The target is arsenate reductase, from bacteria: MPLTVTLYHNNRCSKSRAALSLLQVRGVKTKVVDYLHSPPSFDELQSIFEKLGAESPRVMMRVKDDLYCELGLDNPDLSNDDLLRAVAEHPKLLERPIVVSGDKAAIGRPLENIEALL
The starting binder, a nanobody numbered straight along the chain as shown, is: DVQLVESGGGLVQPGGSLRLSCAASGRTFGIDAVGWFRQAPGKAREFVVAIIFDRGTLDAVSLEGRFTISRDNAKNTVYLQINSLRPEDTAVYYCASSDDDDFTESSVRRSMDYWGQGTLVTVSS
Every structure and every binding outcome described here was computed, not measured, and any of them could be wrong.

The first design made three changes to the starting binder, p.Gly30Gln, p.Arg55Gln and p.Ser106Trp. Against the incumbent, which was then the starting binder itself, the predicted advantage in binding went to the incumbent. Residue 30, in CDR1, held the target's Lys15 through a backbone hydrogen bond, and Gln30 kept it. In CDR2, Arg55 had used its side chain to hydrogen-bond the backbone of the target's Arg12, whereas Gln55 only came near that residue. In CDR3, Ser106 had hydrogen-bonded the target's Asp66, and Trp106 made no lasting contact. Binder Arg110 also lost its hydrogen bond to the backbone of Lys64. A bulky indole may fit poorly where a small hydroxyl had sat, but three changes made together cannot be separated. None was kept.

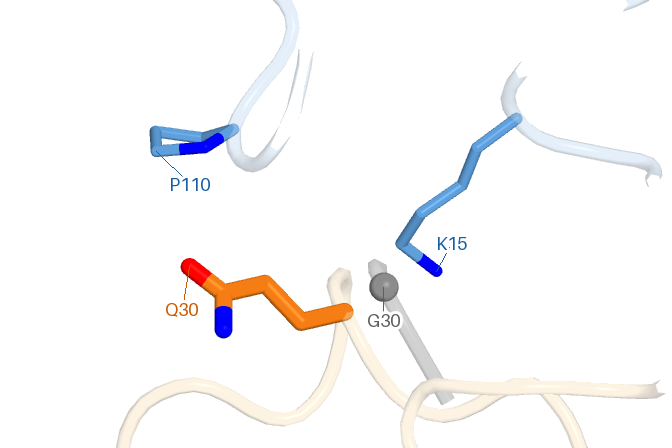
Close-up of p.Gly30Gln, with the old side chain in gray, the new one in orange, and the target's Lys15 and Pro110 in blue. Throughout, dashed lines are the polar contacts of just the one model drawn; the text goes by what most predictions agree on, which may be fewer bonds.

The next design carried p.Phe29Ser in CDR1 with p.Asp102Trp and p.Ser111Tyr in CDR3. Its affinity for the target was estimated to be higher than that of the incumbent. Residue 29 touched nothing on the target before or after. Asp102 had formed salt bridges with the target's Arg62 and Arg96; Trp102 gave those up, lay against Arg12 and Arg62, and kept the backbone hydrogen bond to Arg62. Ser111 had only been near Lys64, while Tyr111 rested on Lys64 and hydrogen-bonded Arg62. Aromatic rings sit well against the long side chains of arginine and lysine, which may be why the trade paid, although the share owed to each change is unknown. All three were carried forward, so the incumbent now had Ser29, Trp102 and Tyr111.

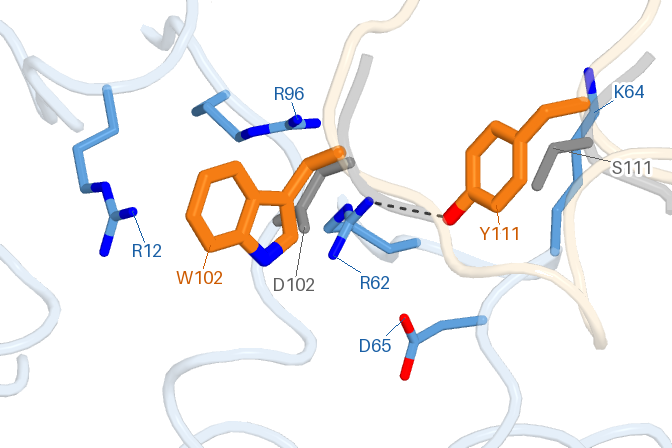
Close-up of p.Asp102Trp and p.Ser111Tyr beside the target's Arg12, Arg62, Lys64, Asp65 and Arg96.

Then p.Trp102Asp, which restored the original residue, was paired with p.Arg110Ser. The short version: likely no change in binding. Asp102 gave up the aromatic contacts with the target's Arg12 and Arg62, but formed salt bridges with both and a hydrogen bond to Asn10. Ser110 kept the hydrogen bond to the backbone of Lys64 and lost Arg110's salt bridge with the target's Asp66. Elsewhere, binder Asp99 gained a salt bridge with Lys64, and Tyr111 a hydrogen bond to Asp65. The new charge pairs may have offset what was lost, but the pairing hides what each change did alone. The incumbent stayed as it was.

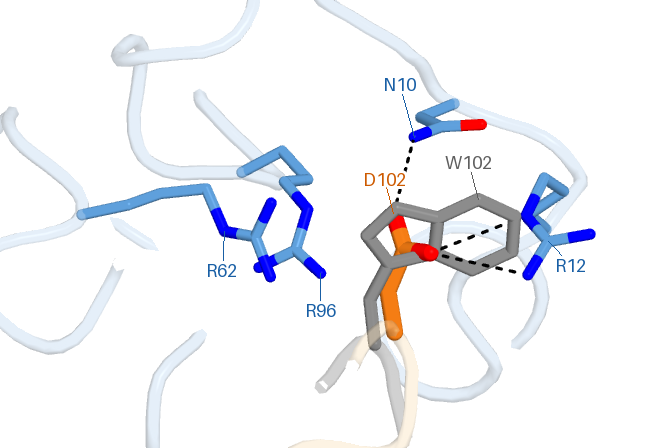
Close-up of p.Trp102Asp beside the target's Asn10, Arg12, Arg62 and Arg96.

Two aspartates were replaced in the following design, through p.Asp32Val in CDR1 and p.Asp99Gly in CDR3. The sequence containing them was predicted to bind the target more loosely than the incumbent. Asp32 had hydrogen-bonded the target's Ser14 and formed a salt bridge with Lys15; Val32 merely rested against Ser14. The backbone of Asp99 had hydrogen-bonded Lys15 and Arg109, and Gly99 was left only close to them. Valine has no charge to offer a lysine, a likely part of the loss, though the two changes were not tested apart. Both were dropped.

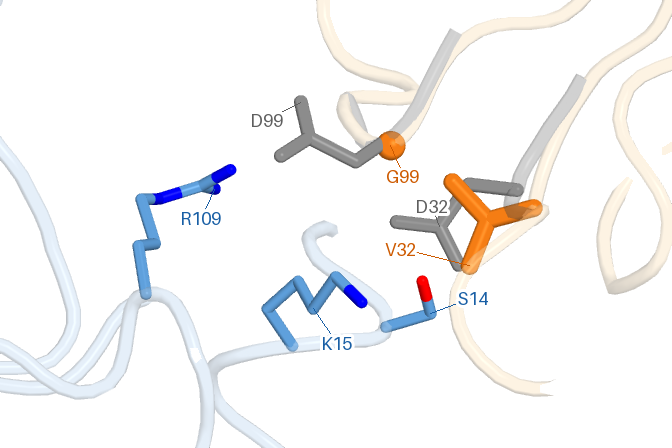
Close-up of p.Asp99Gly and p.Asp32Val beside the target's Ser14, Lys15 and Arg109.

A single change came next, p.Ser107Thr in CDR3. Between this design and the incumbent, the predicted binding advantage lay with the incumbent. Ser107 had been close to the target's Lys64 and Asp66 without a firm contact to either, and Thr107, one methyl group larger, settled against Asp66. On paper that is a gain, so the contacts do not explain the result. Ser107 stayed.

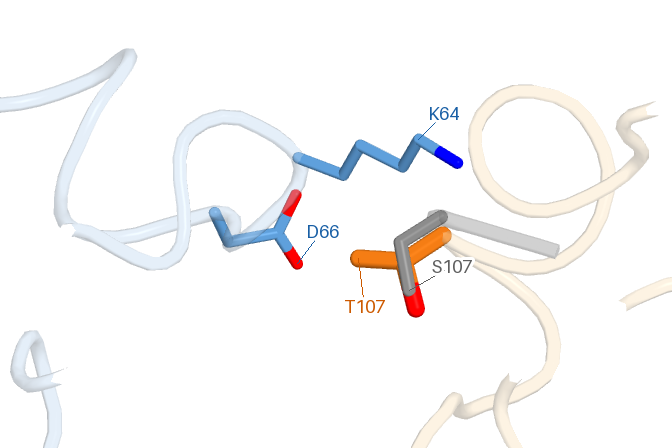
Close-up of p.Ser107Thr beside the target's Lys64 and Asp66.

The next design combined p.Asp54Asn in CDR2 with p.Asp101Asn and p.Trp102Pro in CDR3. Its affinity was estimated to be far lower than that of the incumbent. Asp54 had formed a salt bridge with the target's Arg17; Asn54 was left with a backbone hydrogen bond to Arg12. Asp101 had hydrogen-bonded both the side chain and the backbone of Ser14, and Asn101 kept neither, making a backbone hydrogen bond to Arg62 instead. Pro102 lost everything Trp102 had held on Arg12 and Arg62. Removing two negative charges and an aromatic ring from a site rich in arginine probably hurt, in proportions that cannot be told. Nothing was carried forward.

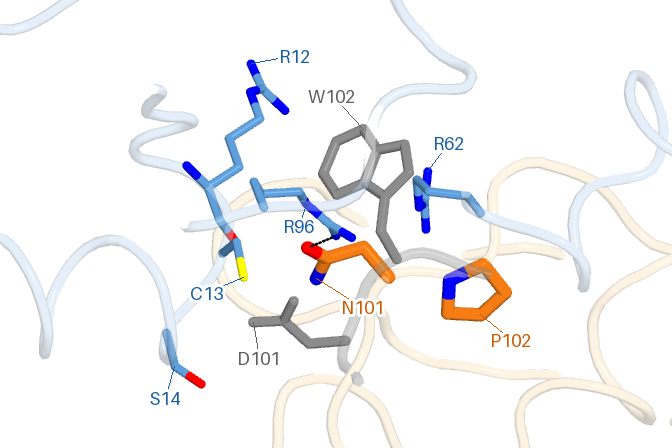
Close-up of p.Asp101Asn and p.Trp102Pro beside the target's Arg12, Cys13, Ser14, Arg62 and Arg96.

After that, p.Arg27His was tried alone, just ahead of CDR1's contact residues. The short version: likely better binding than the incumbent. Arg27 had only brushed the target's Pro110, and His27 made no lasting contact at all, so nothing at the position itself accounts for the gain. The visible difference was at Trp102, which let go of Arg12 and now lay against Lys92 and Arg96. That shift may have helped, but how residue 27 would cause it is not clear. His27 joined the incumbent.

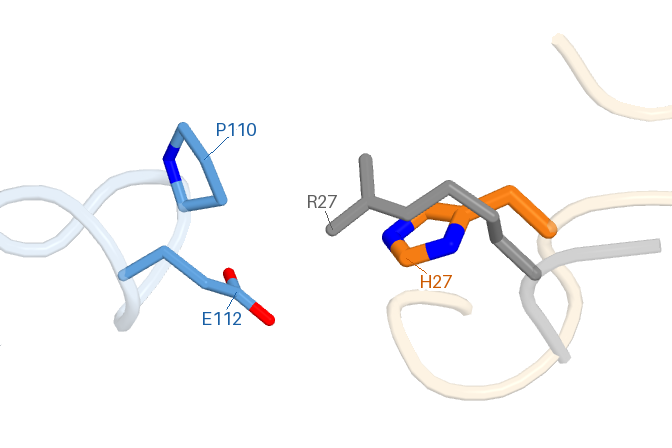
Close-up of p.Arg27His beside the target's Pro110 and Glu112.

Three changes followed together: p.Gly30Glu, p.Trp102Gln and p.Arg110Trp. The sequence containing them was predicted to bind the target much more loosely than the incumbent. Glu30 kept the backbone hydrogen bond to Lys15. Trp102 had by now covered the target's Leu36, Arg62, Lys92 and Arg96, and Gln102 kept only the backbone hydrogen bond to Arg62. Arg110 had paired with Asp66, rested on Cys69 and hydrogen-bonded the backbone of Lys64; Trp110 was merely near Lys64. Asp101 also lost its hydrogen bond to Ser14 and its salt bridge with Arg96. An uncharged tryptophan cannot pair with Asp66, one plausible cost among several. The incumbent was unchanged.

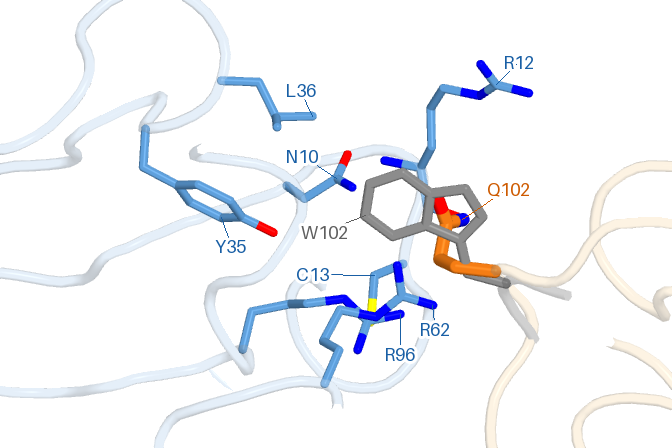
Close-up of p.Trp102Gln beside the target's Asn10, Arg12, Cys13, Tyr35, Leu36, Arg62 and Arg96.

Next, p.Trp102Asp was tested by itself. Set against the incumbent, the predicted binding advantage was the incumbent's. Asp102 formed salt bridges with the target's Arg62 and Arg96 and kept the backbone hydrogen bond to Arg62, but it no longer reached Leu36 or Lys92. Asp99 lost its salt bridge with Arg109, and Asp101 its own with Arg96. With only one change made, the comparison is clean: here the charge seems not to have repaid the loss of a large aromatic surface. Trp102 stayed.

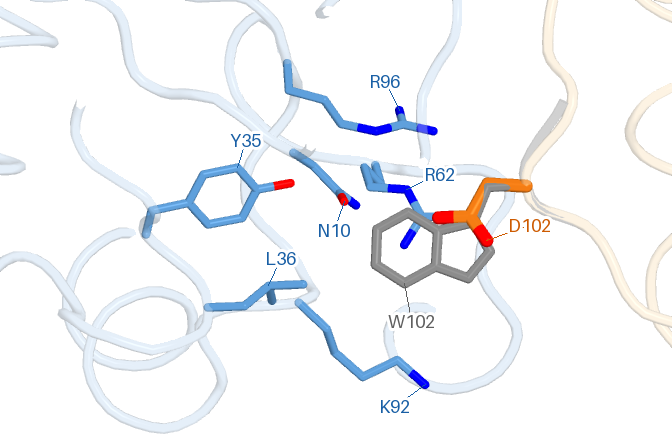
Close-up of p.Trp102Asp beside the target's Asn10, Tyr35, Leu36, Arg62, Lys92 and Arg96.

The same change was then joined by another in CDR3, giving p.Trp102Asp with p.Arg110Asp. This variant's affinity was estimated to be far lower than that of the incumbent. Asp102 had plenty of partners, with salt bridges to the target's Arg12, Arg62 and Arg96 and a hydrogen bond to Asn10. Asp110, however, gave up Arg110's contacts with Lys64, Asp66 and Cys69 and sat near Asp66 with the same charge. Since p.Trp102Asp alone had a smaller predicted cost, the repulsion at Asp66 is a reasonable suspect for the rest. Neither change was kept.

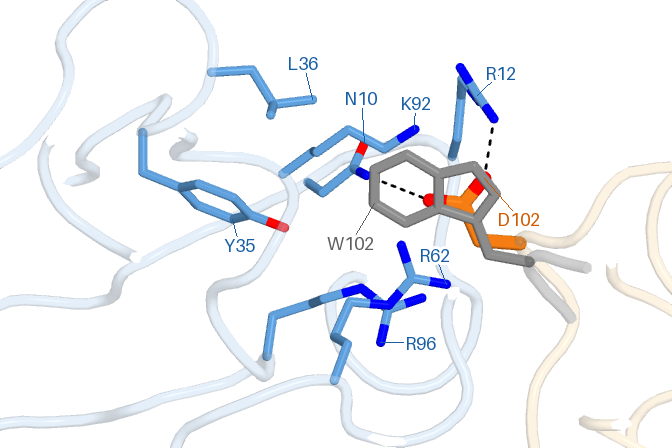
Close-up of p.Trp102Asp beside the target's Asn10, Arg12, Tyr35, Leu36, Arg62, Lys92 and Arg96.

Another triple design held p.Gly30Glu, p.Asp99Glu and p.Trp102Ser. The short version: likely much worse binding than the incumbent. Glu30 kept its backbone hydrogen bond to Lys15 but lay near the target's Glu112, a like charge. Glu99 kept the backbone hydrogen bond to Lys15 and lost both contacts with Arg109. Ser102 hydrogen-bonded Arg96 and lost the rest of Trp102's contacts, while Asp101 let go of Ser14 and Arg96. Serine is too small to cover what tryptophan had covered, which probably mattered, though no change can be singled out. The incumbent stood.

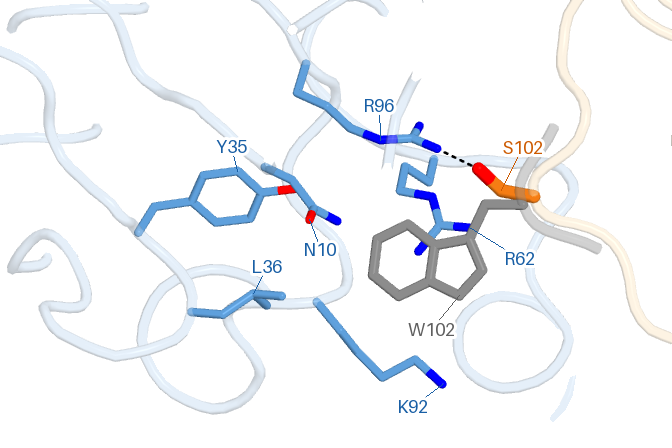
Close-up of p.Trp102Ser beside the target's Asn10, Tyr35, Leu36, Arg62, Lys92 and Arg96.

Position 106 was then revisited with p.Ser106Tyr alone. The sequence containing it was predicted to bind the target far more loosely than the incumbent. Ser106 had hydrogen-bonded the target's Asp66, and Tyr106 only came near it. The losses spread: Asp99 lost its salt bridge with Arg109, and Asp101 its hydrogen bonds to Ser14. Tyrosine also carries a hydroxyl, so size is the likelier problem, with the larger side chain perhaps disturbing the loop. Ser106 stayed.

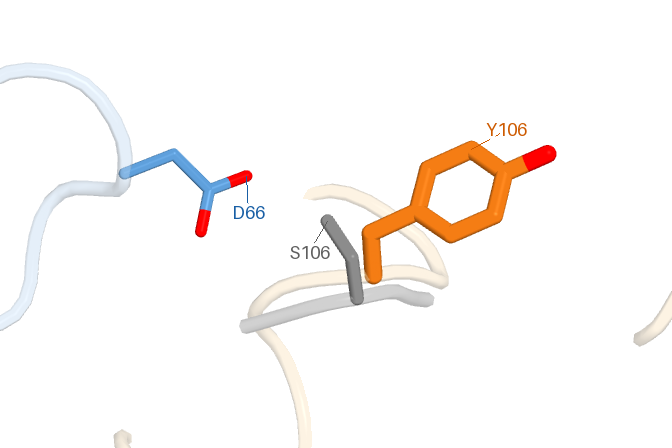
Close-up of p.Ser106Tyr beside the target's Asp66.

The next design carried only p.Arg110Asn. In the comparison with the incumbent, the predicted binding advantage was again the incumbent's. Asn110 kept the hydrogen bond to the backbone of Lys64 and rested against that residue, but lost the salt bridge with the target's Asp66 and the contact with Cys69. Asp100 gained a salt bridge with Arg62 as Asp101 lost one with Arg96. Asparagine is polar but neutral, so the missing positive charge opposite Asp66 is a likely cause. Arg110 stayed.

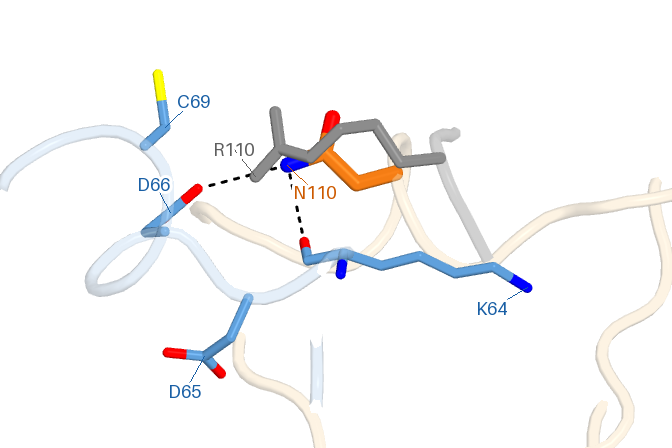
Close-up of p.Arg110Asn beside the target's Lys64, Asp65, Asp66 and Cys69.

Then came p.Gly30Ser, p.Arg55Gly and p.Trp102Asp in one design. Its affinity was estimated to be lower than that of the incumbent. Ser30 kept the backbone hydrogen bond to Lys15. Arg55 had been sitting near the target's Arg12, a like charge, and Gly55 touched nothing. Asp102 again exchanged the broad aromatic contact for salt bridges with Arg62 and Arg96, and Asp101 lost Ser14 and Arg96. The change at 102 had been unfavorable alone and may account for much of this, leaving the other two unjudged. None was carried forward.

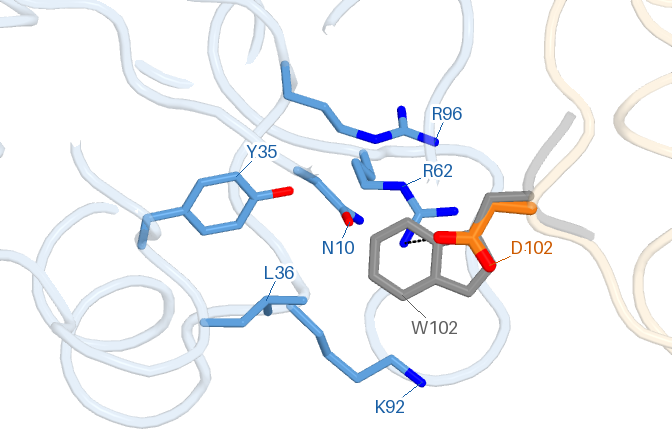
Close-up of p.Trp102Asp beside the target's Asn10, Tyr35, Leu36, Arg62, Lys92 and Arg96.

In CDR2, p.Asp54Asn was now tried alone. The short version: likely worse binding than the incumbent. Asp54 had formed a salt bridge with the target's Arg17, and Asn54 was left loosely near Arg12, Ser14 and Arg17. Trp102 moved as well, back onto Arg12 and away from Leu36, Lys92 and Arg96. Asparagine is close to aspartate in size but has no charge, so the lost pairing with Arg17 is the simplest explanation. Asp54 stayed.

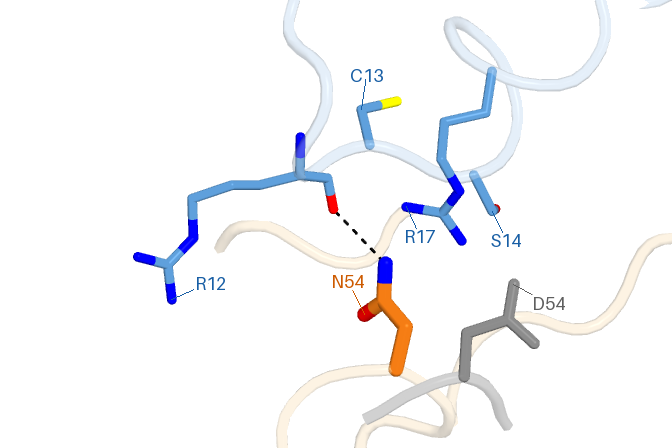
Close-up of p.Asp54Asn beside the target's Arg12, Cys13, Ser14 and Arg17.

Position 106 came up again with p.Ser106Asp. The sequence containing it was predicted to bind the target more loosely than the incumbent. Asp106 lost the hydrogen bond to the target's Asp66 and was only near it, and Asp101 lost its salt bridge with Arg96. Two negative charges facing each other would be expected to repel. Ser106 stayed.

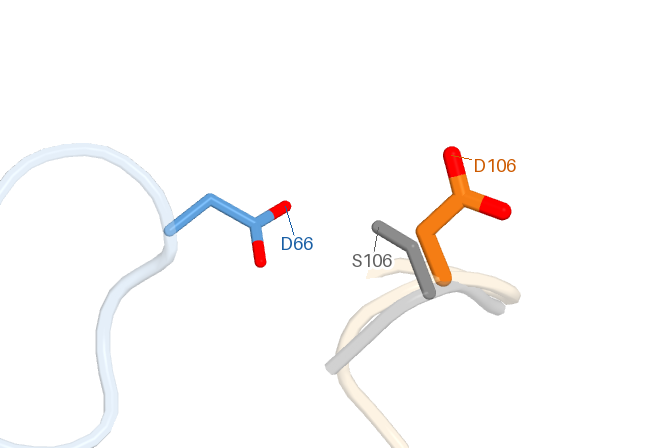
Close-up of p.Ser106Asp beside the target's Asp66.

The next design paired p.Gly30Ser with p.Arg55Lys. Weighed against the incumbent, the predicted binding advantage went to the variant. Ser30 kept the backbone hydrogen bond to Lys15. Lys55 hydrogen-bonded the backbone of the target's Arg12, which Arg55 had not been doing in the incumbent, although the like charges remained close. Against that, Asp99 lost its salt bridge with Arg109 and Asp101 its hydrogen bond to the side chain of Ser14. The new bond from Lys55 may have helped, but Ser30 came with it. Both were carried forward.

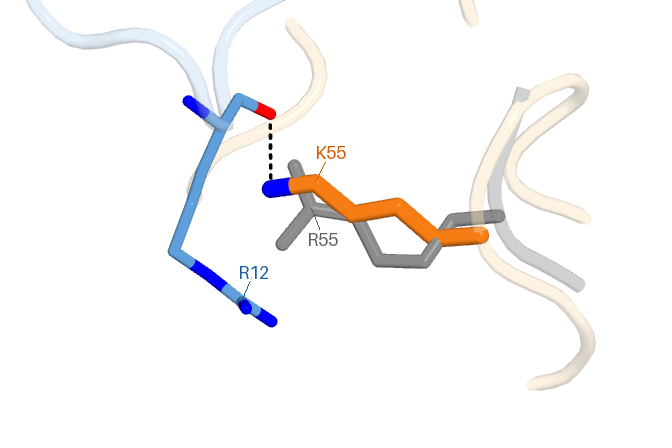
Close-up of p.Arg55Lys beside the target's Arg12.

That design was the best overall, with a large predicted advantage over the starting binder. It carried p.Arg27His, p.Phe29Ser, p.Gly30Ser, p.Arg55Lys, p.Asp102Trp and p.Ser111Tyr: DVQLVESGGGLVQPGGSLRLSCAASGHTSSIDAVGWFRQAPGKAREFVVAIIFDKGTLDAVSLEGRFTISRDNAKNTVYLQINSLRPEDTAVYYCASSDDDWFTESSVRRYMDYWGQGTLVTVSS

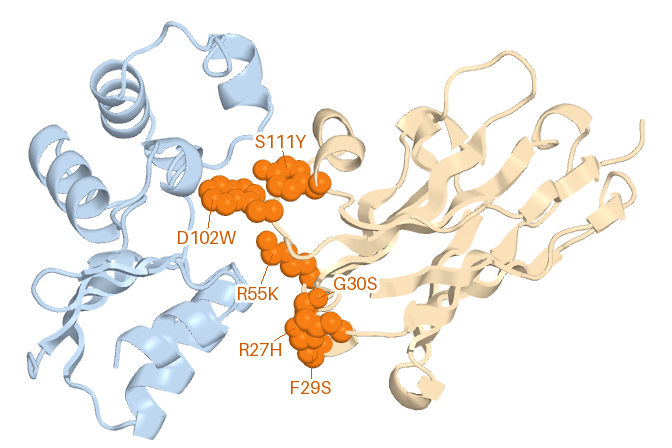
The whole final complex, with the target in pale blue, the binder in pale orange, and the side chains that differ from the start as orange spheres.

What the predictions favor for this target is a binder that is mostly acidic, with an aromatic patch and one well-placed positive charge. The target offers many basic residues, and Asp54 answers Arg17; neutralizing it alone was unfavorable. Asp32, Asp99, Asp100 and Asp101 also face basic residues, but the first, second and fourth were changed only in company and Asp100 never, so their individual worth is less certain.

Position 102 favors a large aromatic. Tryptophan spans Leu36, Arg62, Lys92 and Arg96, and aspartate was worse when tested alone, despite its salt bridges. Glutamine, serine and proline appeared only in poor combinations. Tyr111 fits the same pattern beside Arg62 and Lys64, though it was never isolated.

Around the target's Asp66, the needs reverse. Position 110 favors arginine: asparagine alone was worse, and aspartate looked poor in combination, though serine paired with Asp102 came out level in an earlier background. Position 106 favors a small, neutral serine, since both tyrosine and aspartate were worse alone. Ser107 is also best left alone, for reasons the contacts do not show.

Position 30 works through its backbone and kept that bond with every side chain tried. Lysine at 55 and histidine at 27 are worth keeping, the first with the doubt that it arrived alongside Ser30, the second without a clear mechanism. Above all, the predictions advise against placing negative charge or bulk next to Asp66, and against trading the tryptophan at 102 for something smaller.